# Designing a minibinder against a DUF5365 family protein

The target is a DUF5365 family protein from Bacillaceae.

Target sequence: MKVLFASTKEQEEKINELVNYFYSDIFPYYYDDEEIAEFKNIGVLKIEKHHFEKIGTLKEAYQVIASLQTIIVILEEKIHKKMNKRYEEIFNHNVQILNKYTIESIS

Starting binder sequence: MRLWEEVRDELRRLLAEVPDGEEHEDERAVLEVAVEQLDEFADLYAAIAASPEATPEQIERVDEYPEAVALGNLREYERARARRQ

Computed backbone of the complex, before any changes:
């Protein structure tokens, strides 16, 4: 049975938009071009067919979207400000959600 | 009370009203994740507002982004409901 039916086409499109935003608008503040190229090579945040196959429910797909959005929020604020302990806790929680689906993360 | 907090409370109310049954799973899923996400944003907002190093721009953006996410969550709920029909 095809696992792609657990996530909607709209959810998949949103995930891809968020990942593209990481590479275009977040990573350049933290990493140089060579590091970003290596991230692309190893697949950091890359979400492929086998990841979608692990996302077994619509709720889990929405959780991934929410976690990507929250990590973006935190990293955008960190560009301008020191991260405090509560930010780290929320960041790590959302990285753990991505790790549950074997999505390669940035920390 | 801020607008995004009002939207979060509305999403909680909608969640409490979702009927049992598989045909409502999409609606329930959107609402459960949305409430959890906005609760995390409340913690972020409180932490930023309490920081002595917070800039006026940082404080302003804290309100703006949760509102955008909350309205997006309402749209996702409406889409899930429409897919049921």
């Amino acid at each position: 049975m095809k696992v792609l039916f657990a996530s909607t086409k709209e959810q998949e499109e949103k995930i891809n938009e968020l990942v593209n935003y990481f590479y275009s608008d977040i990573f350049p503040y933290y990493y140089d071009d060579e590091e970003i190229a290596e991230f692309k090579n190893i697949g950091v945040l890359k979400i492929e067919k086998h990841h979608f196959e692990k996302i077994g429910t619509l709720k889990e797909a929405y959780q991934v979207i929410a976690s990507l959005q929250t990590i973006i929020v935190i990293l955008e604020e960190k560009i301008h400000k020191k991260m405090n302990k509560r930010y780290e806790e929320i960041f790590n929680h959302n990285v753990q959600i991505l790790n549950k689906y074997t999505i390669e993360s940035i920390s | 009370m801020r607008l995004w907090e009002e939207v979060r409370d509305e999403l909680r109310r909608l969640l409490a009203e979702v009927p049992d049954g598989e045909e409502h799973e999409d609606e329930r899923a959107v609402l459960e994740v949305a409430v959890e996400q906005l609760d995390e944003f409340a913690d972020l907002y409180a932490a930023i507002a309490a920081s002595p190093e917070a800039t006026p721009e940082q404080i302003e953006r804290v309100d703006e982004y949760p509102e955008a996410v909350a309205l997006g969550n309402l749209r996702e709920y409406e889409r899930a409901r429409a897919r049921r029909q």

All structures here are computed predictions, and all outcomes are calculated from their interfaces rather than measured.

## Polar positions and the face of helix 2

The first candidate carries N73I in the binder's helix 3, and predicted binding is greatly weakened relative to the starting design, which remains the incumbent. N73 has no stable partner on the target, yet the isoleucine version cannot be placed with confidence. The contacts do not explain this loss.

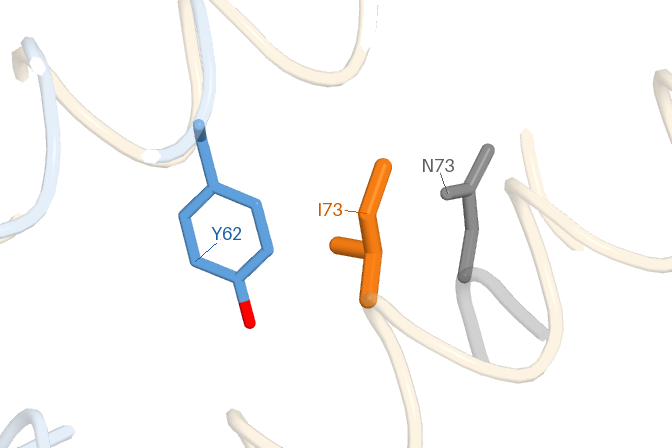
Binder N73I near target Y62, with the old side chain gray, the new one orange and the target residue blue. These views use one predicted model apiece and draw its polar contacts as dashes; the description keeps to bonds found in a majority of the models.

With E32S and E53R, the binder is predicted to bind far less readily. In the incumbent, E32 forms a salt bridge with target K59, and E53, in a loop, has a backbone hydrogen bond with target K81. Serine cannot keep the bridge, but the complex is uncertain and either replacement could be responsible.

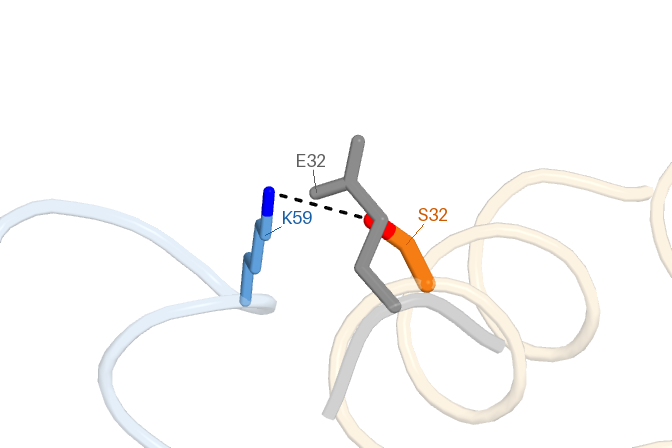
Binder E32S beside target K59.

Pairing E40N with R83K sharply diminishes modelled binding. Binder E40 rests against target I90 and hydrogen bonds to target N94, while binder R83 has no lasting contact. That makes position 40 the likelier cause, though the candidate yields no reliable pose to check.

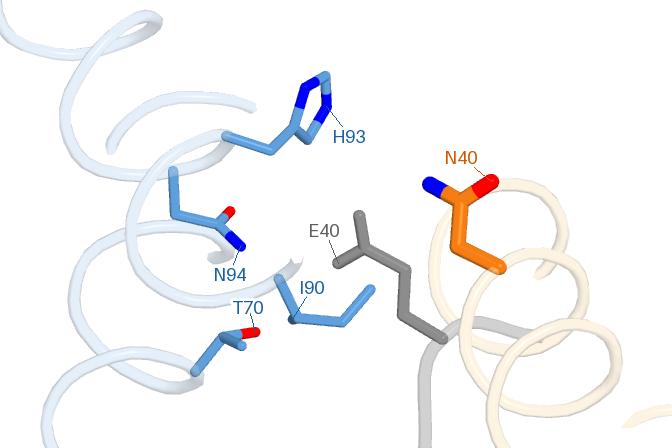
Binder E40N among target T70, I90, H93 and N94.

For V30P with E53P, the expected strength of binding shrinks severely. Binder V30 only grazes target Y62, and E53 has its backbone bond with target K81; after the replacements, the binding mode is unresolved. Proline restricts the backbone and lacks an amide hydrogen, so it may disturb helix 2, the loop or both.

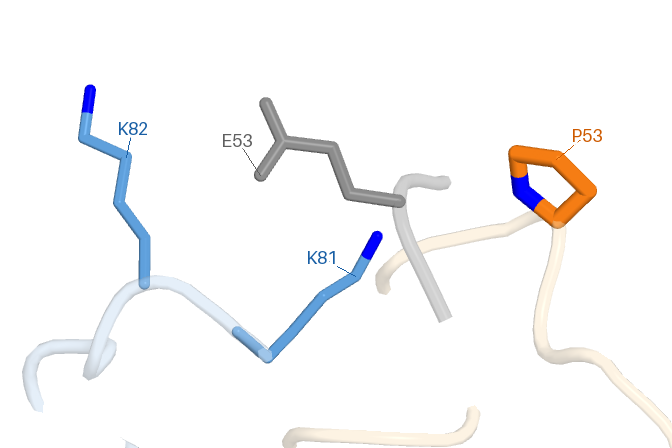
Binder E53P, laid onto the incumbent's pose, near target K81 and K82.

E32K alone leaves predicted binding much weaker than the incumbent's. The binder's acid facing target K59 becomes a base, and no convincing complex emerges. I infer that this spot favors a negative charge, since lysine would turn attraction into repulsion.

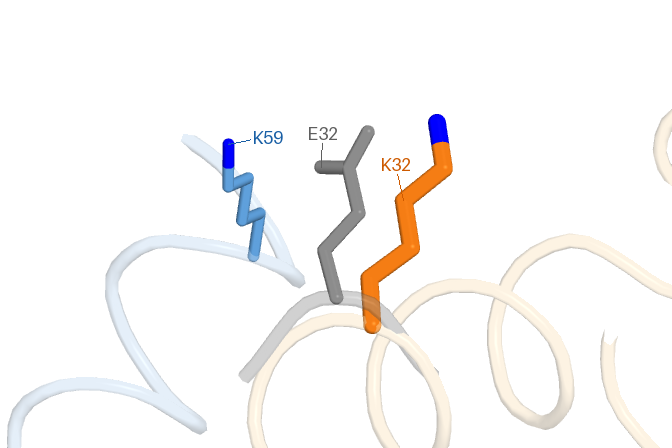
Binder E32K with target K59.

## The hydrophobic center and its borders

Given I48A and G72E, the binder is expected to bind more readily, and this candidate becomes the incumbent. Alanine gives up most of the isoleucine's packing against target Y87. Meanwhile binder E72 forms a salt bridge with target K14, where glycine had no steady partner, and binder R79 gains one with target E10. The new charge pairs plausibly account for the gain, but neither replacement is tested alone.

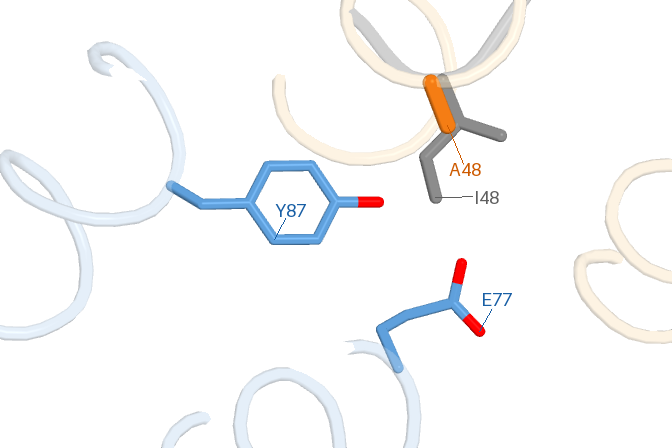
Binder I48A near target E77 and Y87.

F41I greatly diminishes computed binding. The binder's phenylalanine lies against target T70 and V73, whereas isoleucine holds no consistent contact, and the bridge from binder R79 to target E10 also goes. Hydrophobicity alone seems insufficient: the shorter, branched side chain probably cannot reach the surface that the ring covers.

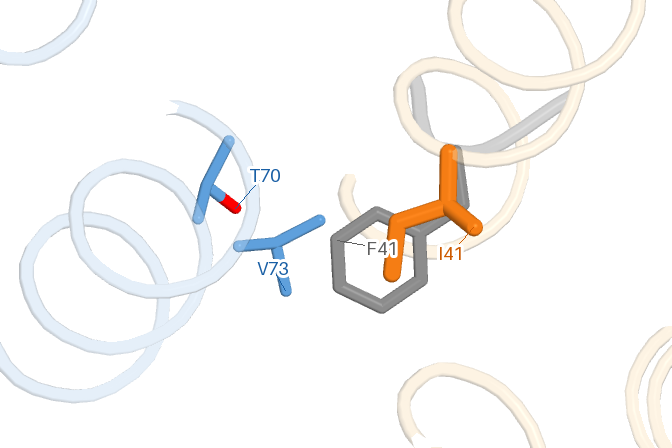
Binder F41I opposite target T70 and V73.

With A48G, the predicted strength of binding persists, and the incumbent keeps its alanine. That alanine just brushes target Y87, and glycine sits equally lightly by target K81 and Y87. The methyl group apparently contributes little.

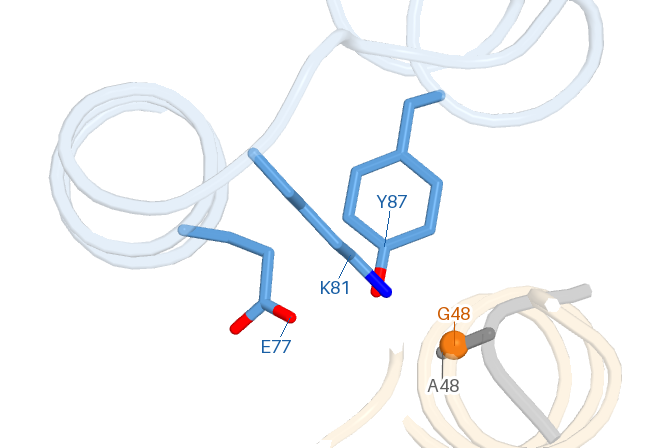
Binder A48G near target E77, K81 and Y87.

## Around the target's Y21 and Y62

Y65R improves predicted binding relative to the incumbent and is carried forward. The binder's tyrosine leans on target V73. Arginine keeps that contact, adds packing against target Y21 and I72, hydrogen bonds to that same Y21 and forms a salt bridge with target E76. Its long aliphatic stem and charged tip seem well matched to a hydrophobic patch with a polar edge. Elsewhere, binder Q37 gains a hydrogen bond to the backbone of target A66, while binder R79 loses its bridge to target E10.

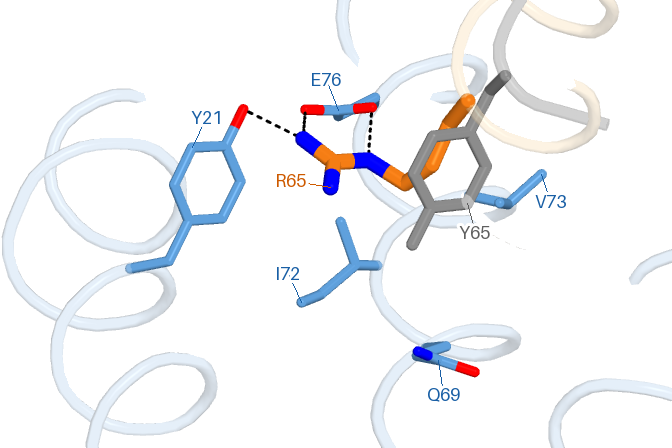
Binder Y65R among target Y21, Q69, I72, V73 and E76.

Carrying D26Y, the binder is modelled to bind about as before, so the incumbent stands. Both side chains touch target L58, and tyrosine adds a hydrogen bond to target Q11. Binder Q37 gains one to target T70, and binder N73 replaces binder E76 as a hydrogen-bond partner of target Y62. Extra hydrogen bonds need not bring a net benefit.

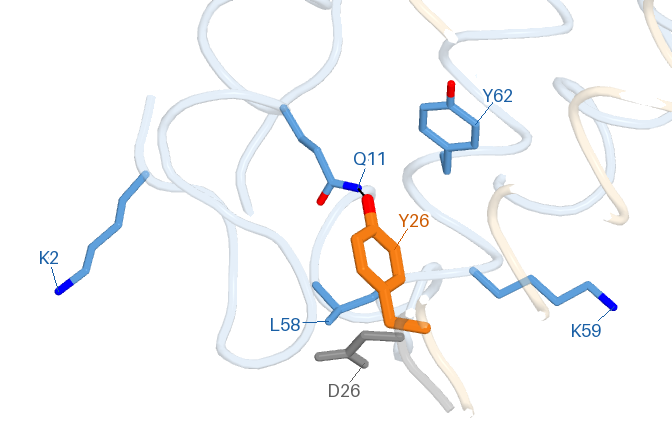
Binder D26Y with target K2, Q11, L58, K59 and Y62.

V33Y together with E72M diminishes predicted binding drastically. Binder V33 nestles among target K59, Y62 and Q63, while binder E72 only skims target K14 in this incumbent. Tyrosine may be too bulky for the valine's niche, and methionine removes a charge, but the placement is uncertain and the two effects cannot be separated.

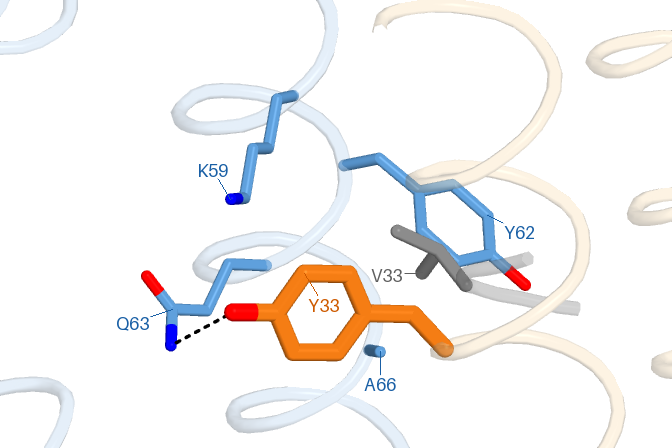
Binder V33Y among target K59, Y62, Q63 and A66.

## The middle of helix 2 and neighboring helix 3

For L44N with E76M, the computed strength of binding shrinks. Binder L44 packs against target I74, Y87 and I90; asparagine keeps the Y87 packing and hydrogen bonds to target N84 and Y87, but loses both isoleucines. Binder M76 lies against target Y62 and I65, without the glutamate's hydrogen bond to that tyrosine. The pose also shifts, and binder E40 loses its bond to target N94. Lost hydrophobic packing is a reasonable explanation, though not an isolated one.

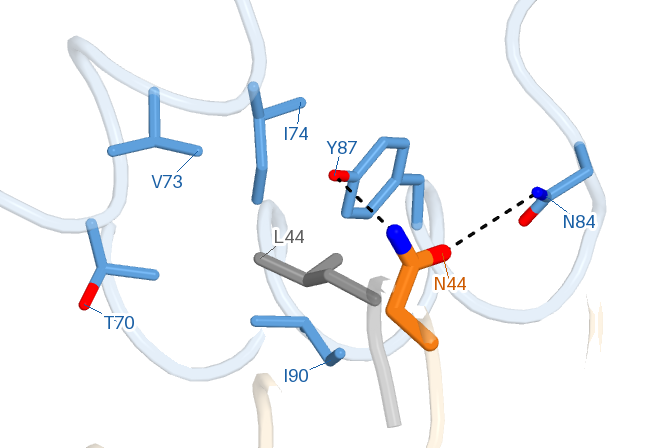
Binder L44N with target T70, V73, I74, N84, Y87 and I90.

F41T leaves modelled binding far weaker than the incumbent's. Like isoleucine, threonine fails to take over the ring's contacts with target T70 and V73. Binder A47 and V62 also lose packing, and new contacts from binder D26 and A29 do not appear to compensate. Both results at position 41 suggest a need for the ring's reach and breadth.

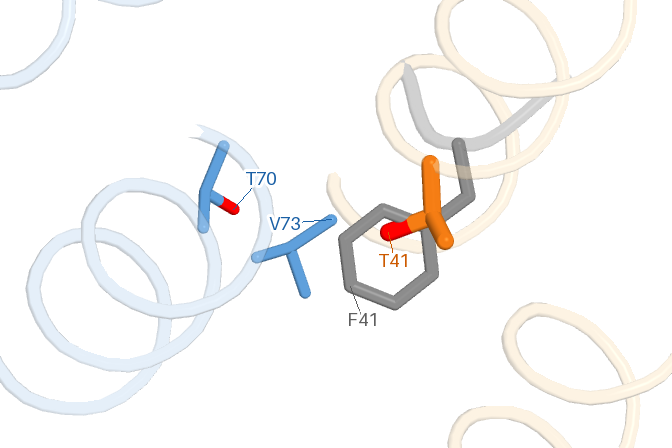
Binder F41T opposite target T70 and V73.

With E22A and E40F, the binder is predicted to bind less readily. Its loop position 22 has no steady contact in either form. Binder F40 packs against target T70, I90 and H93 but cannot make the glutamate's hydrogen bond to target N94. Added packing may be a poor exchange for that bond, although E22A could also contribute.

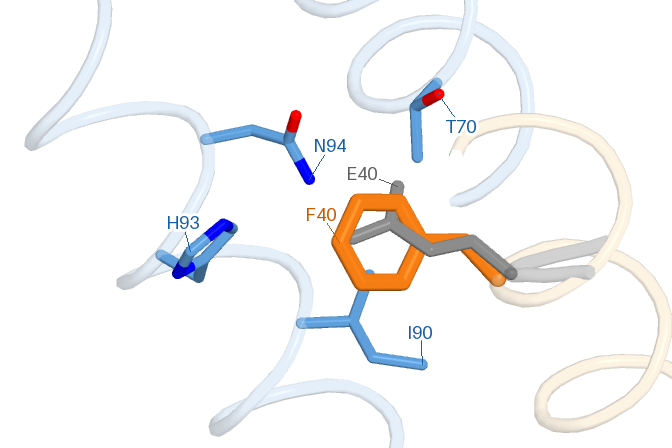
Binder E40F among target T70, I90, H93 and N94.

Combining E40R and E76R diminishes expected binding. Binder R40 gives up the contacts with target I90 and N94 and brings positive charge close to target R86. Binder R76 still touches target Y62 but no longer hydrogen bonds to it. Repulsion and lost bonds could each matter. As in the previous candidate, binder R79 regains its bridge to target E10 without rescuing the result.

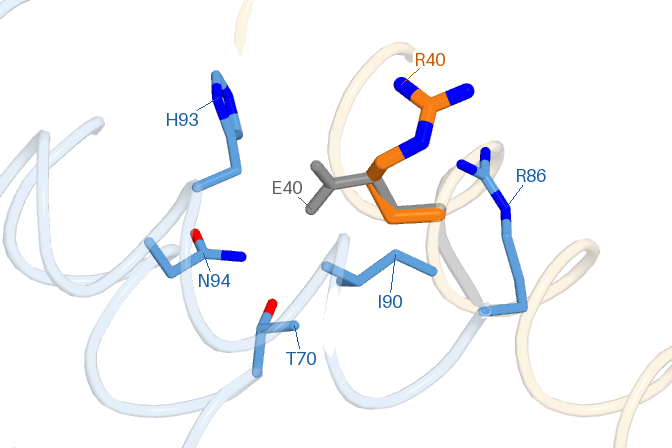
Binder E40R with target T70, R86, I90, H93 and N94.

For V69R, the predicted strength of binding falls steeply. The binder's valine sits against target Q69, which arginine hardly touches. Binder V33 also parts from target K59, binder Q37 from the backbone of target A66, and binder V62 from target E77. Such scattered losses suggest that the long side chain disturbs how both helices sit.

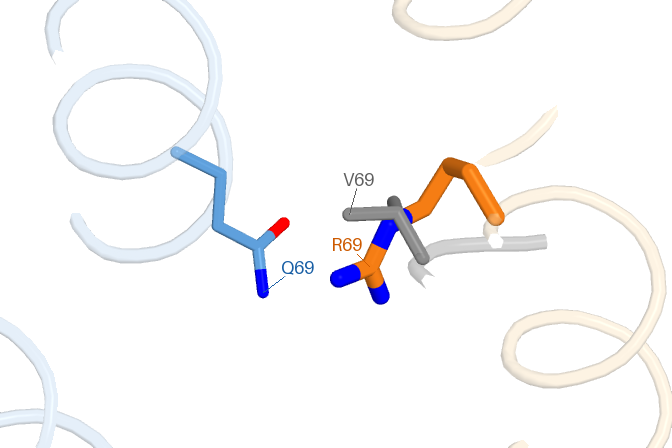
Binder V69R beside target Q69.

## The rim near the target's Y87

A47K with A48G weakens computed binding relative to the incumbent. Binder A47 rests on target R86 and Y87, and after the replacements neither position holds a contact, although binder Y45 now engages target E77. Since A48G alone is neutral in an earlier incumbent, I suspect the lysine, whose charge may be unwelcome near target R86.

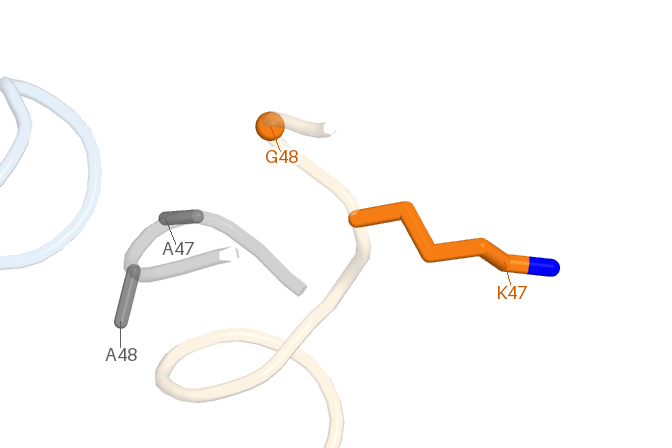
Binder A47K and A48G, with the old binder laid onto the new pose and no target residue close enough to draw.

With E36P and A48L, the binder is expected to bind more readily, and both replacements are kept. Binder position 36 has no stable contact before or after. Leucine lightly touches target E77, I79 and Y87, where alanine grazed target K81 and Y87. Farther away, binder R65 adds packing against target E76 and binder R79 recovers its bridge to target E10, while binder V62 leaves target E77. The local contacts do not clearly explain the gain, and neither replacement can take sole credit.

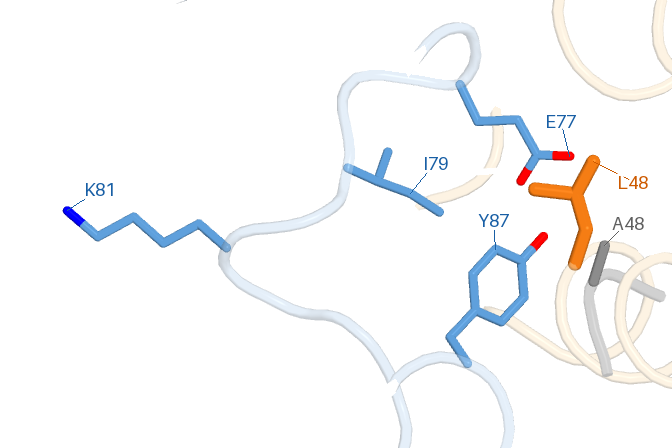
Binder A48L near target E77, I79, K81 and Y87.

## The whole interface

That candidate is the best overall, with predicted binding far better than the start and a confidently modelled interface. It differs from the starting binder by E36P, I48L, Y65R and G72E.

Final binder sequence: MRLWEEVRDELRRLLAEVPDGEEHEDERAVLEVAVPQLDEFADLYAALAASPEATPEQIERVDERPEAVALENLREYERARARRQ

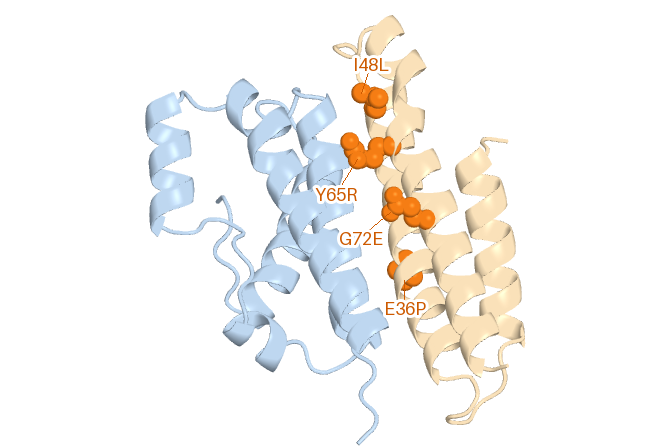
The final complex, with the target pale blue, the binder pale orange and the side chains that differ from the start as orange spheres.

The predictions favor a hydrophobic center on the binder's helix 2: an aromatic ring at 41 against target T70 and V73, and probably leucine at 44 against target I74, Y87 and I90. A compact side chain suits binder position 69 and, on the weaker evidence of paired replacements, positions 33 and 47. Positions 26 and 48 appear more tolerant.

Around that center, they favor complementary charges and hydrogen bonds. The clearest cases are arginine at binder 65, reaching target Y21 and E76, and an acid at binder 32, facing target K59. The final model also pairs binder E40 with target H93 and N94, binder D43 with target R86, binder E72 with target K14, and binder R79 with target E10. Binder Q37 hydrogen bonds to target A66 and Q69, and binder N73 to target Y62.

On the binder, the predictions argue against short branched side chains at 41, lysine at 32, arginine at 69 and isoleucine at 73. More tentatively, they discourage replacing the glutamate at 40 or bringing positive charge near target R86.